One lysine sets the glycine cleavage system H protein apart: it sits at the tip of a hairpin and normally carries the protein's lipoyl group. The nanobody followed here was modelled against the surface beside that lysine. All structures were computed, and computation, not experiment, decided whether a mutation strengthened, weakened or maintained binding.

Target sequence: MKFTEEHEWLRAEDDVIVVGITEHATTQLGDIVFVELPEVGTTVVKDEEIVVIESVKAASDIMAPIDGEIVEVNTALTDNPGLANDDAIGDGWFFKIKPSDPSQMDGLMDEAAYNKLIS

Starting nanobody sequence: QVQLQESGGGLVQAGGSLRLSCAASGSTSRIYRMGWYRQAPGKQRELLASIISSGRTKYADSVKDRFTISRDNAKNTVYLQINSLKPEDTAVYYCNSRARVDGIITEEYWGQGTQVTVSS

A model of the two together, with the target as the first chain:
């Protein structure tokens, strides 16, 4: 499992990467009330904003952690945005991306490095 | 935290060109995206062009052959070159920036806008 300094988590599943935000990130945001997900089939580049999150106290753009194509989005978040709070690293995932350059994963933090970042 | 100042608007004849400028000040090191929008009377504000930290640009289909966004990092300024102007390009043009402000939290900042009027 890999992490970004922007508090995204990345989990490899076959040839795609599942992406969400950490429990630390959901604590910073508070209760999430709206999530706007990208369109399936969209090609994105690293650091391009692709998800909009609104909470009761804040807003956040979530950027693409790597280059690739969006192949799936979690439509449960459209109906139940609080799922992102309730199960951030599980069912609260945001999107799946097929990497155009899988080696971009090598530049991301492991869990130990991320735990040092947020401590 | 971020202030934006647009300039370069004005009255121009159809077929003409203008170069819009947007100078950013304040906490500019946390800016991850700058962009240009426009709003004609009675219309929704529409995104025209954006540029992200890596330099990747994006354009609305309606303007992609006529408009060019660019950035001067030394001056914290973005530009919009707007060519082959048509009367339907008449609008207030707004600079926009998005920046990280605290952890995962981001904010959006707007300039006051600059009027572009294209006469036939």
């Amino acid at each position: 499992m890999k992490f970004t300094e922007e508090h995204e988590w990345l989990r490899a599943e076959d040839d795609v990467i599942v992406v969400g935000i950490t429990e630390h990130a959901t604590t910073q945001l508070g209760d999430i009330v709206f999530v706007e997900l990208p369109e399936v089939g969209t090609t994105v580049v690293k650091d391009e904003e692709i998800v909009v999150i609104e909470s009761v106290k804040a807003a956040s753009d979530i950027m693409a952690p790597i280059d690739g194509e969006i192949v799936e989005v979690n439509t449960a978040l459209t109906d139940n945005p609080g799922l992102a709070n309730d199960d951030a690293i599980g069912d609260g995932w945001f999107f799946k991306i097929k990497p155009s350059d899988p080696s971009q994963m090598d530049g991301l933090m492991d869990e130990a490095a991320y735990n040092k970042l947020i401590s | 935290q971020v202030q934006l100042q647009e300039s370069g608007g004005g009255l121009v004849q159809a077929g003409g060109s203008l170069r819009l400028s947007c100078a950013a000040s304040g906490s500019t090191s946390r800016i991850y995206r700058m962009g240009w929008y426009r709003q004609a009377p009675g219309k929704q504000r529409e995104l025209l062009a954006s540029i992200i930290s890596s330099g990747r640009t994006k354009y609305a289909d309606s303007v992609k052959d006529r408009f060019t966004i660019s950035r001067d990092n030394a001056k914290n300024t973005v530009y919009l070159q707007i060519n082959s102007l048509k009367p339907e390009d008449t609008a207030v043009y707004y600079c926009n920036s998005r920046a990280r402000v605290d952890g995962i939290i981001t904010e959006e900042y707007w300039g006051q806008g600059t009027q572009v009027t294209v006469s036939s």

Numbering runs sequentially along each chain, not by an antibody scheme. The site included a helical patch (A25, Q28, L29), a strand (A59 to D61) and acidic loop residues (E6, E48, E49). The nanobody laid CDR3 along the strand and faced the acids with several basic side chains. Each variant was built on the best design so far, the incumbent, and compared with it.

Here is what I52→Y + I105→T did to the starting binder: it lowered predicted affinity sharply. In CDR2, I52 had rested against target E48, and in CDR3, I105 against target A58. No reliable pose emerged, so the aromatic ring may have crowded the first contact, or the small polar threonine may have weakened the second.

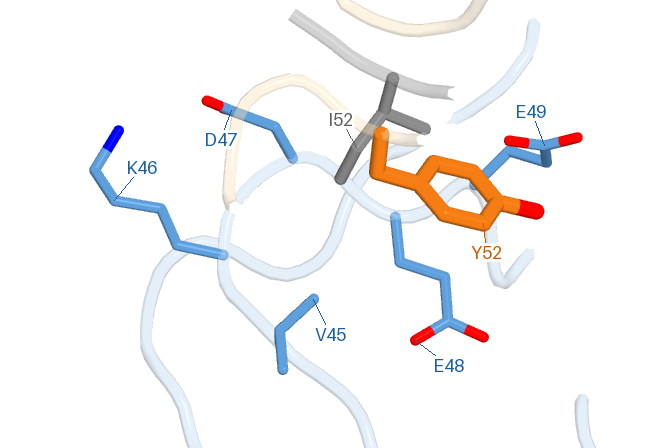
I52→Y beside target V45 to E49, with the old side chain gray, the new one orange and target residues blue. These views use one predicted model apiece and draw its polar contacts as dashes; some don't hold up in repeat predictions, and the text doesn't count them.

Given G103→A + I105→N, the model expected greatly diminished binding. The binder's G103 had only grazed target H7 and Q28. The variant could not be placed with confidence, but asparagine is a poor chemical match for the methyl group of target A58, and alanine may have restricted the CDR3 backbone.

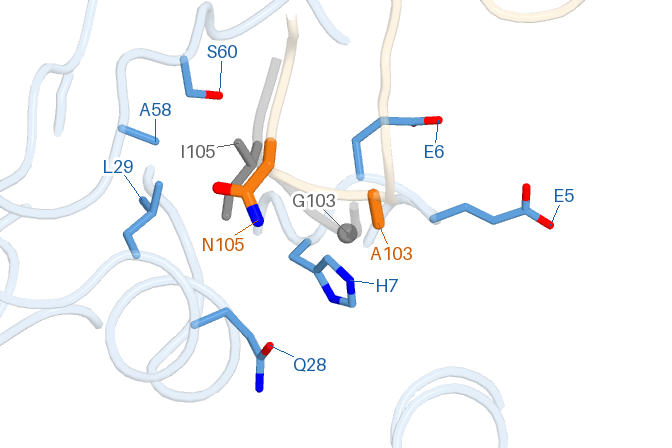
I105→N + G103→A near target H7, Q28, L29 and A58.

Honestly, the I104→Q + T106→N mutant looked like a long step backward in the prediction. The binder's I104 had nestled among target I21, A25, Q28, L29 and I62, while T106 hydrogen-bonded to the backbone of A59 and D61. No trustworthy complex remained. Two polar amides plausibly served this hydrophobic patch and strand less well than the branched originals.

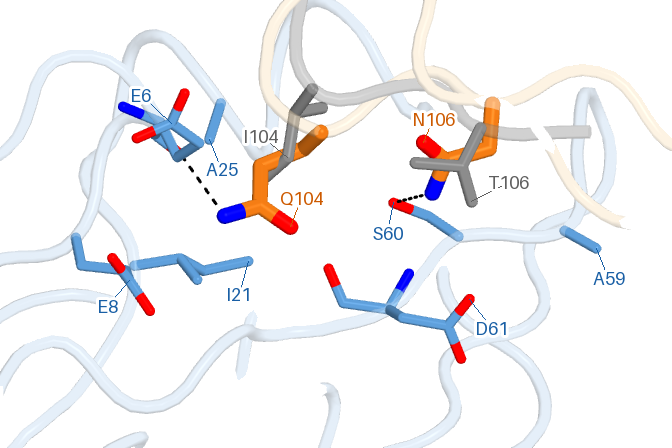
I104→Q + T106→N with target I21, A25 and A59 to D61.

For predicted binding to the target, R100→W + I104→S was very harmful. It removed a CDR3 arginine that lay against target E6 and shrank the side chain filling the hydrophobic patch. Either loss could explain why the binding mode became uncertain.

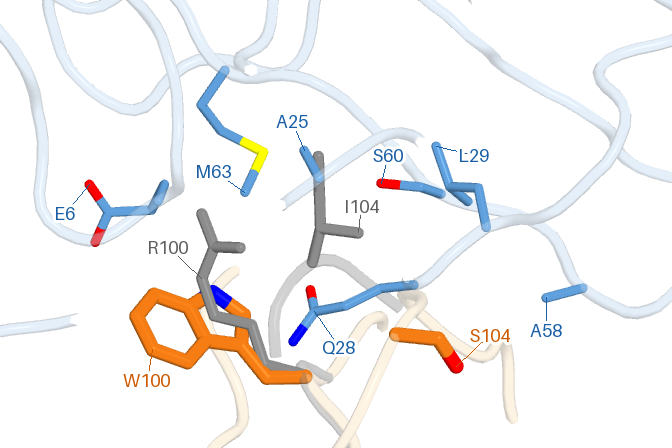
I104→S + R100→W, laid onto the incumbent's pose, near target E6, A25, Q28 and L29.

The binder with R100→A + G103→A was a far weaker predicted hit than the incumbent. It found no convincing pose even with I104 and I105 intact. Losing the positive charge near target E6 may have mattered, though the alanine at 103 was an equally possible cause.

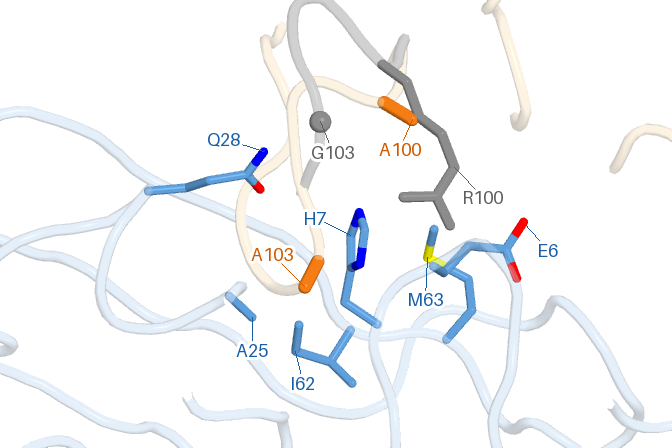
G103→A + R100→A, laid onto the incumbent's pose, near target E6, H7 and Q28.

When introduced into this binder, Y32→D + G103→S had little effect on predicted binding. In CDR1, Y32 had lain against target D61 and M63 and hydrogen-bonded to D61. The aspartate kept the M63 contact but sat near the like charge of E49, while S103 gained a hydrogen bond to target H7. The pose shifted, and the binder's S54 bonded to E48 as K58 lost its salt bridge there. Gains and losses apparently cancelled, and the incumbent stayed.

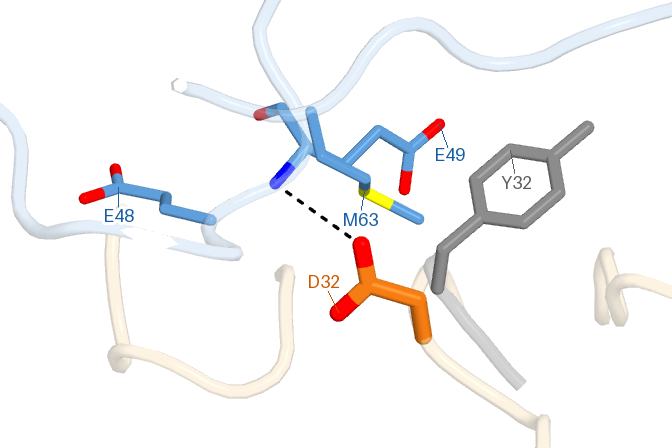
Y32→D near target E48, E49 and M63, with the old binder laid onto the new pose.

Here is what R100→E + I104→K did: it cut predicted affinity severely. There was no dependable pose to inspect, but both mutations were chemically awkward. One put an acid where arginine had met target E6, and the other put a charge where isoleucine had met A25 and L29.

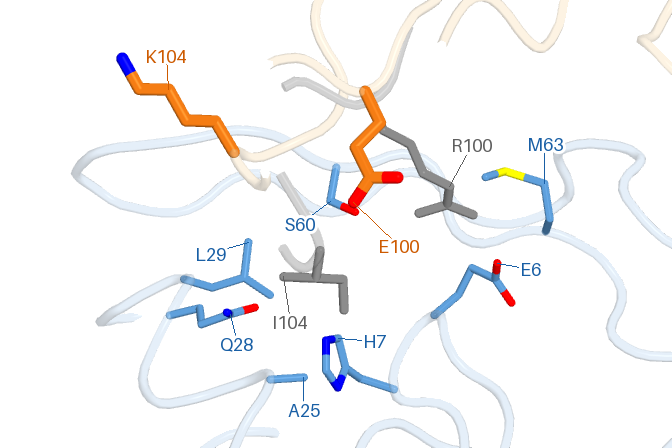
I104→K + R100→E, laid onto the incumbent's pose, near target E6, A25 and L29.

Given I52→T + T106→I, the model expected diminished binding. Threonine offered less surface to target E48, and isoleucine kept the branching of binder position 106 while giving up its hydroxyl. That hydroxyl may have helped along the target strand, although the pose was too uncertain to tell.

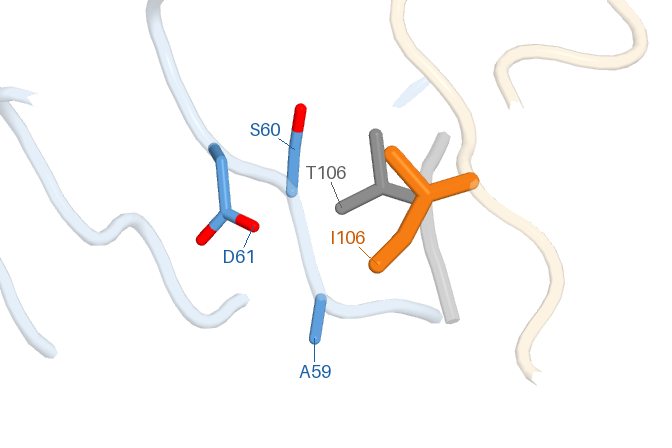
T106→I beside target A59, S60 and D61.

The R56→K + T106→E mutant looked like a step backward in the model. In CDR2, R56 had leaned on target V45, and lysine preserved its charge. The less conservative glutamate probably brought a negative charge close to target D61, but no credible pose confirmed this.

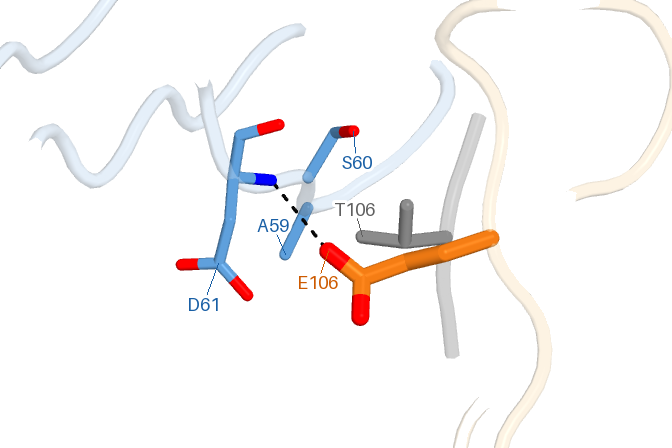
T106→E beside target A59, S60 and D61.

For predicted binding, Y32→W + I104→V was harmful. Both mutations kept the chemical class but changed the size, and the resulting complex was poorly defined. Tryptophan may have been too bulky beside target D61 and M63, or valine too short to fill the helical patch.

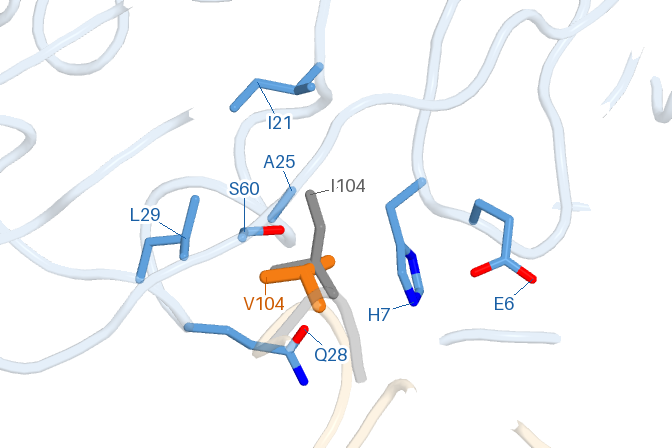
I104→V with target I21, A25, Q28 and L29.

The binder with Y32→A + I104→H was a weaker predicted hit than the incumbent. H104 still reached target A25 and L29 and formed hydrogen bonds with S60 and D61, but no longer packed against I21 or Q28. A32 touched only target E49, leaving D61 and M63. The binder's R33 switched its salt bridge from E49 to D61, and K58 lost its bridge to E48. The added polar contacts apparently did not repay these losses.

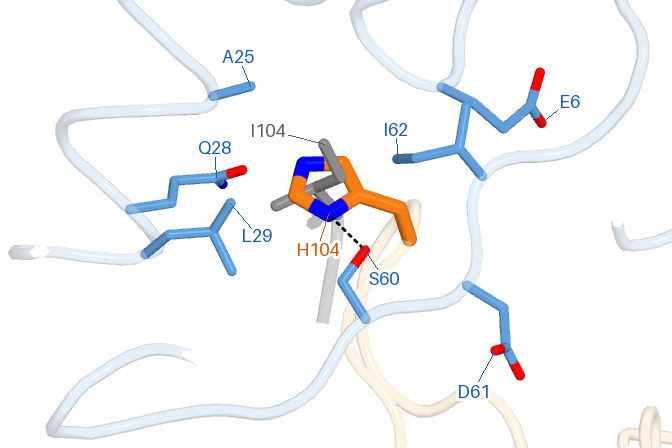
I104→H with target A25, L29, S60, D61 and I62.

When introduced into this binder, G103→D + I105→F improved predicted binding. Where glycine had hardly made contact, D103 packed against target H7 and hydrogen-bonded to it. F105 kept the contact with target A58 and extended to L29 and K57, the hairpin lysine. This broader coverage seemed to outweigh I104's lost contacts with I21 and I62 and its lost hydrogen bond to Q28. The pair was carried forward in a new incumbent.

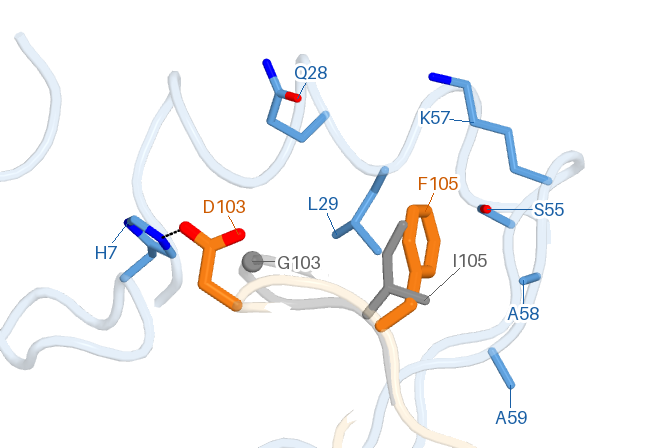
I105→F + G103→D with target H7, L29, K57 and A58.

Here is what Y32→F + R98→K did to that design: it raised predicted affinity. F32 gave up the hydrogen bond to target D61 but packed against E49, D61 and M63, and K98 in CDR3 kept the arginine's salt bridge to D61. The binder's T106 and R100 gained hydrogen bonds to D61, and R100 formed a salt bridge with E6, so the tyrosine hydroxyl was apparently dispensable. Both mutations were kept.

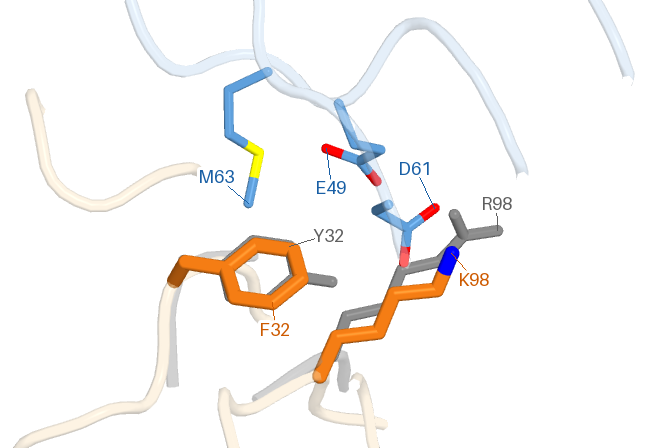
Y32→F + R98→K with target E49, D61 and M63.

Given R33→Y + D103→K, the model expected much poorer binding. The pair removed the CDR1 salt bridge to target E49 and replaced the aspartate bonded to target H7 with a long cation. No reliable pose survived, and the damage could not be assigned to one mutation.

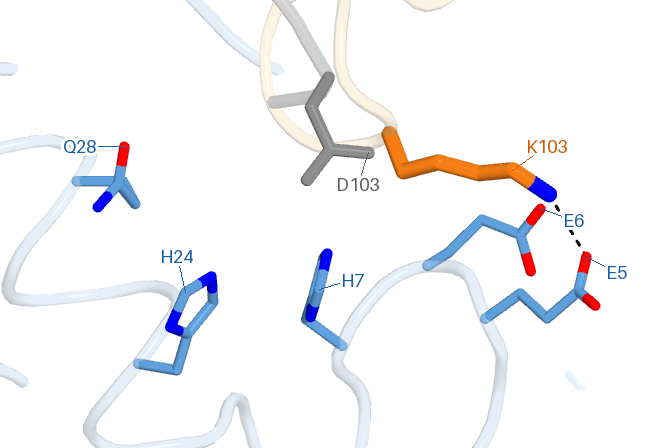
D103→K near target E6, H7, H24 and Q28.

The S54→A + R56→Y mutant looked like an improvement in the model. In CDR2, S54 had only brushed target K46, and A54 made no consistent contact. Y56 kept the packing on target V45 but gave up a salt bridge that R56 had by then formed with D67. Elsewhere, the binder's R30 gained a bridge to E6, and K98 moved from D61 to E49. An aromatic ring may suit valine well, though the contacts did not clearly explain the gain. This variant became the incumbent.

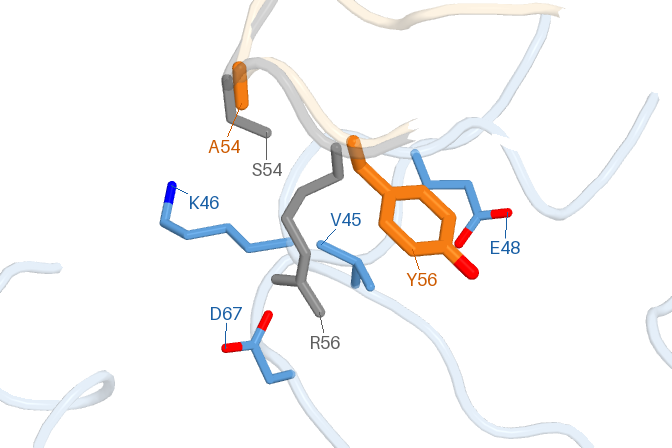
R56→Y + S54→A with target V45, K46, E48 and D67.

For predicted binding, K58→Q + T106→D was very harmful. At binder position 58, the salt bridge to target E48 was reduced to a hydrogen bond. D106 retained the backbone hydrogen bonds along the strand but placed its charge next to target D61. Both mutations probably worsened the match to this acidic surface.

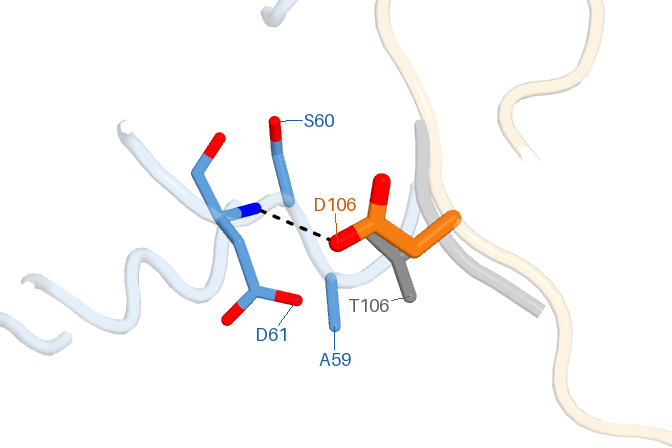
T106→D beside target A59, S60 and D61.

The best design overall therefore carried Y32→F + S54→A + R56→Y + R98→K + G103→D + I105→F. Its predicted binding was far better than that of the starting nanobody, with moderate confidence in the modelled interface.

Final nanobody sequence: QVQLQESGGGLVQAGGSLRLSCAASGSTSRIFRMGWYRQAPGKQRELLASIISAGYTKYADSVKDRFTISRDNAKNTVYLQINSLKPEDTAVYYCNSKARVDDIFTEEYWGQGTQVTVSS

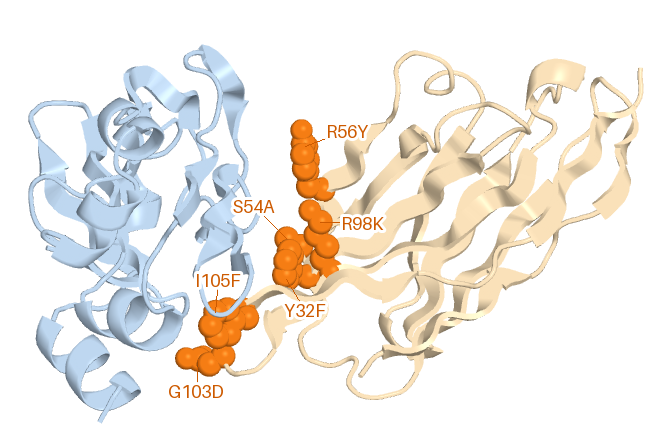
The final complex, with the target pale blue, the binder pale orange and side chains that differ from the start as orange spheres.

Because mutations came in pairs, the preferences at single positions remain inferences. The predictions favored a CDR3 with isoleucine at 104 against target A25, Q28 and L29, phenylalanine at 105 across L29, K57 and A58, and threonine at 106 along A59 to D61. Every variant that replaced I104 or T106 fared worse, as did those with a polar residue at 105. Position 103 did best with a short hydrogen-bonding side chain facing target H7.

Around that core, the predictions favored nonpolar or aromatic packing from binder F32, I52 and Y56 against target M63, E48 and V45, respectively. They also favored positive charges opposite the target's acids: R30 and R100 at E6, R33 and K98 at E49, and K58 at E48. They argued against stripping the charge from binder positions 33, 58 or 100, shrinking or charging 104, or putting an acid at 106 beside target D61.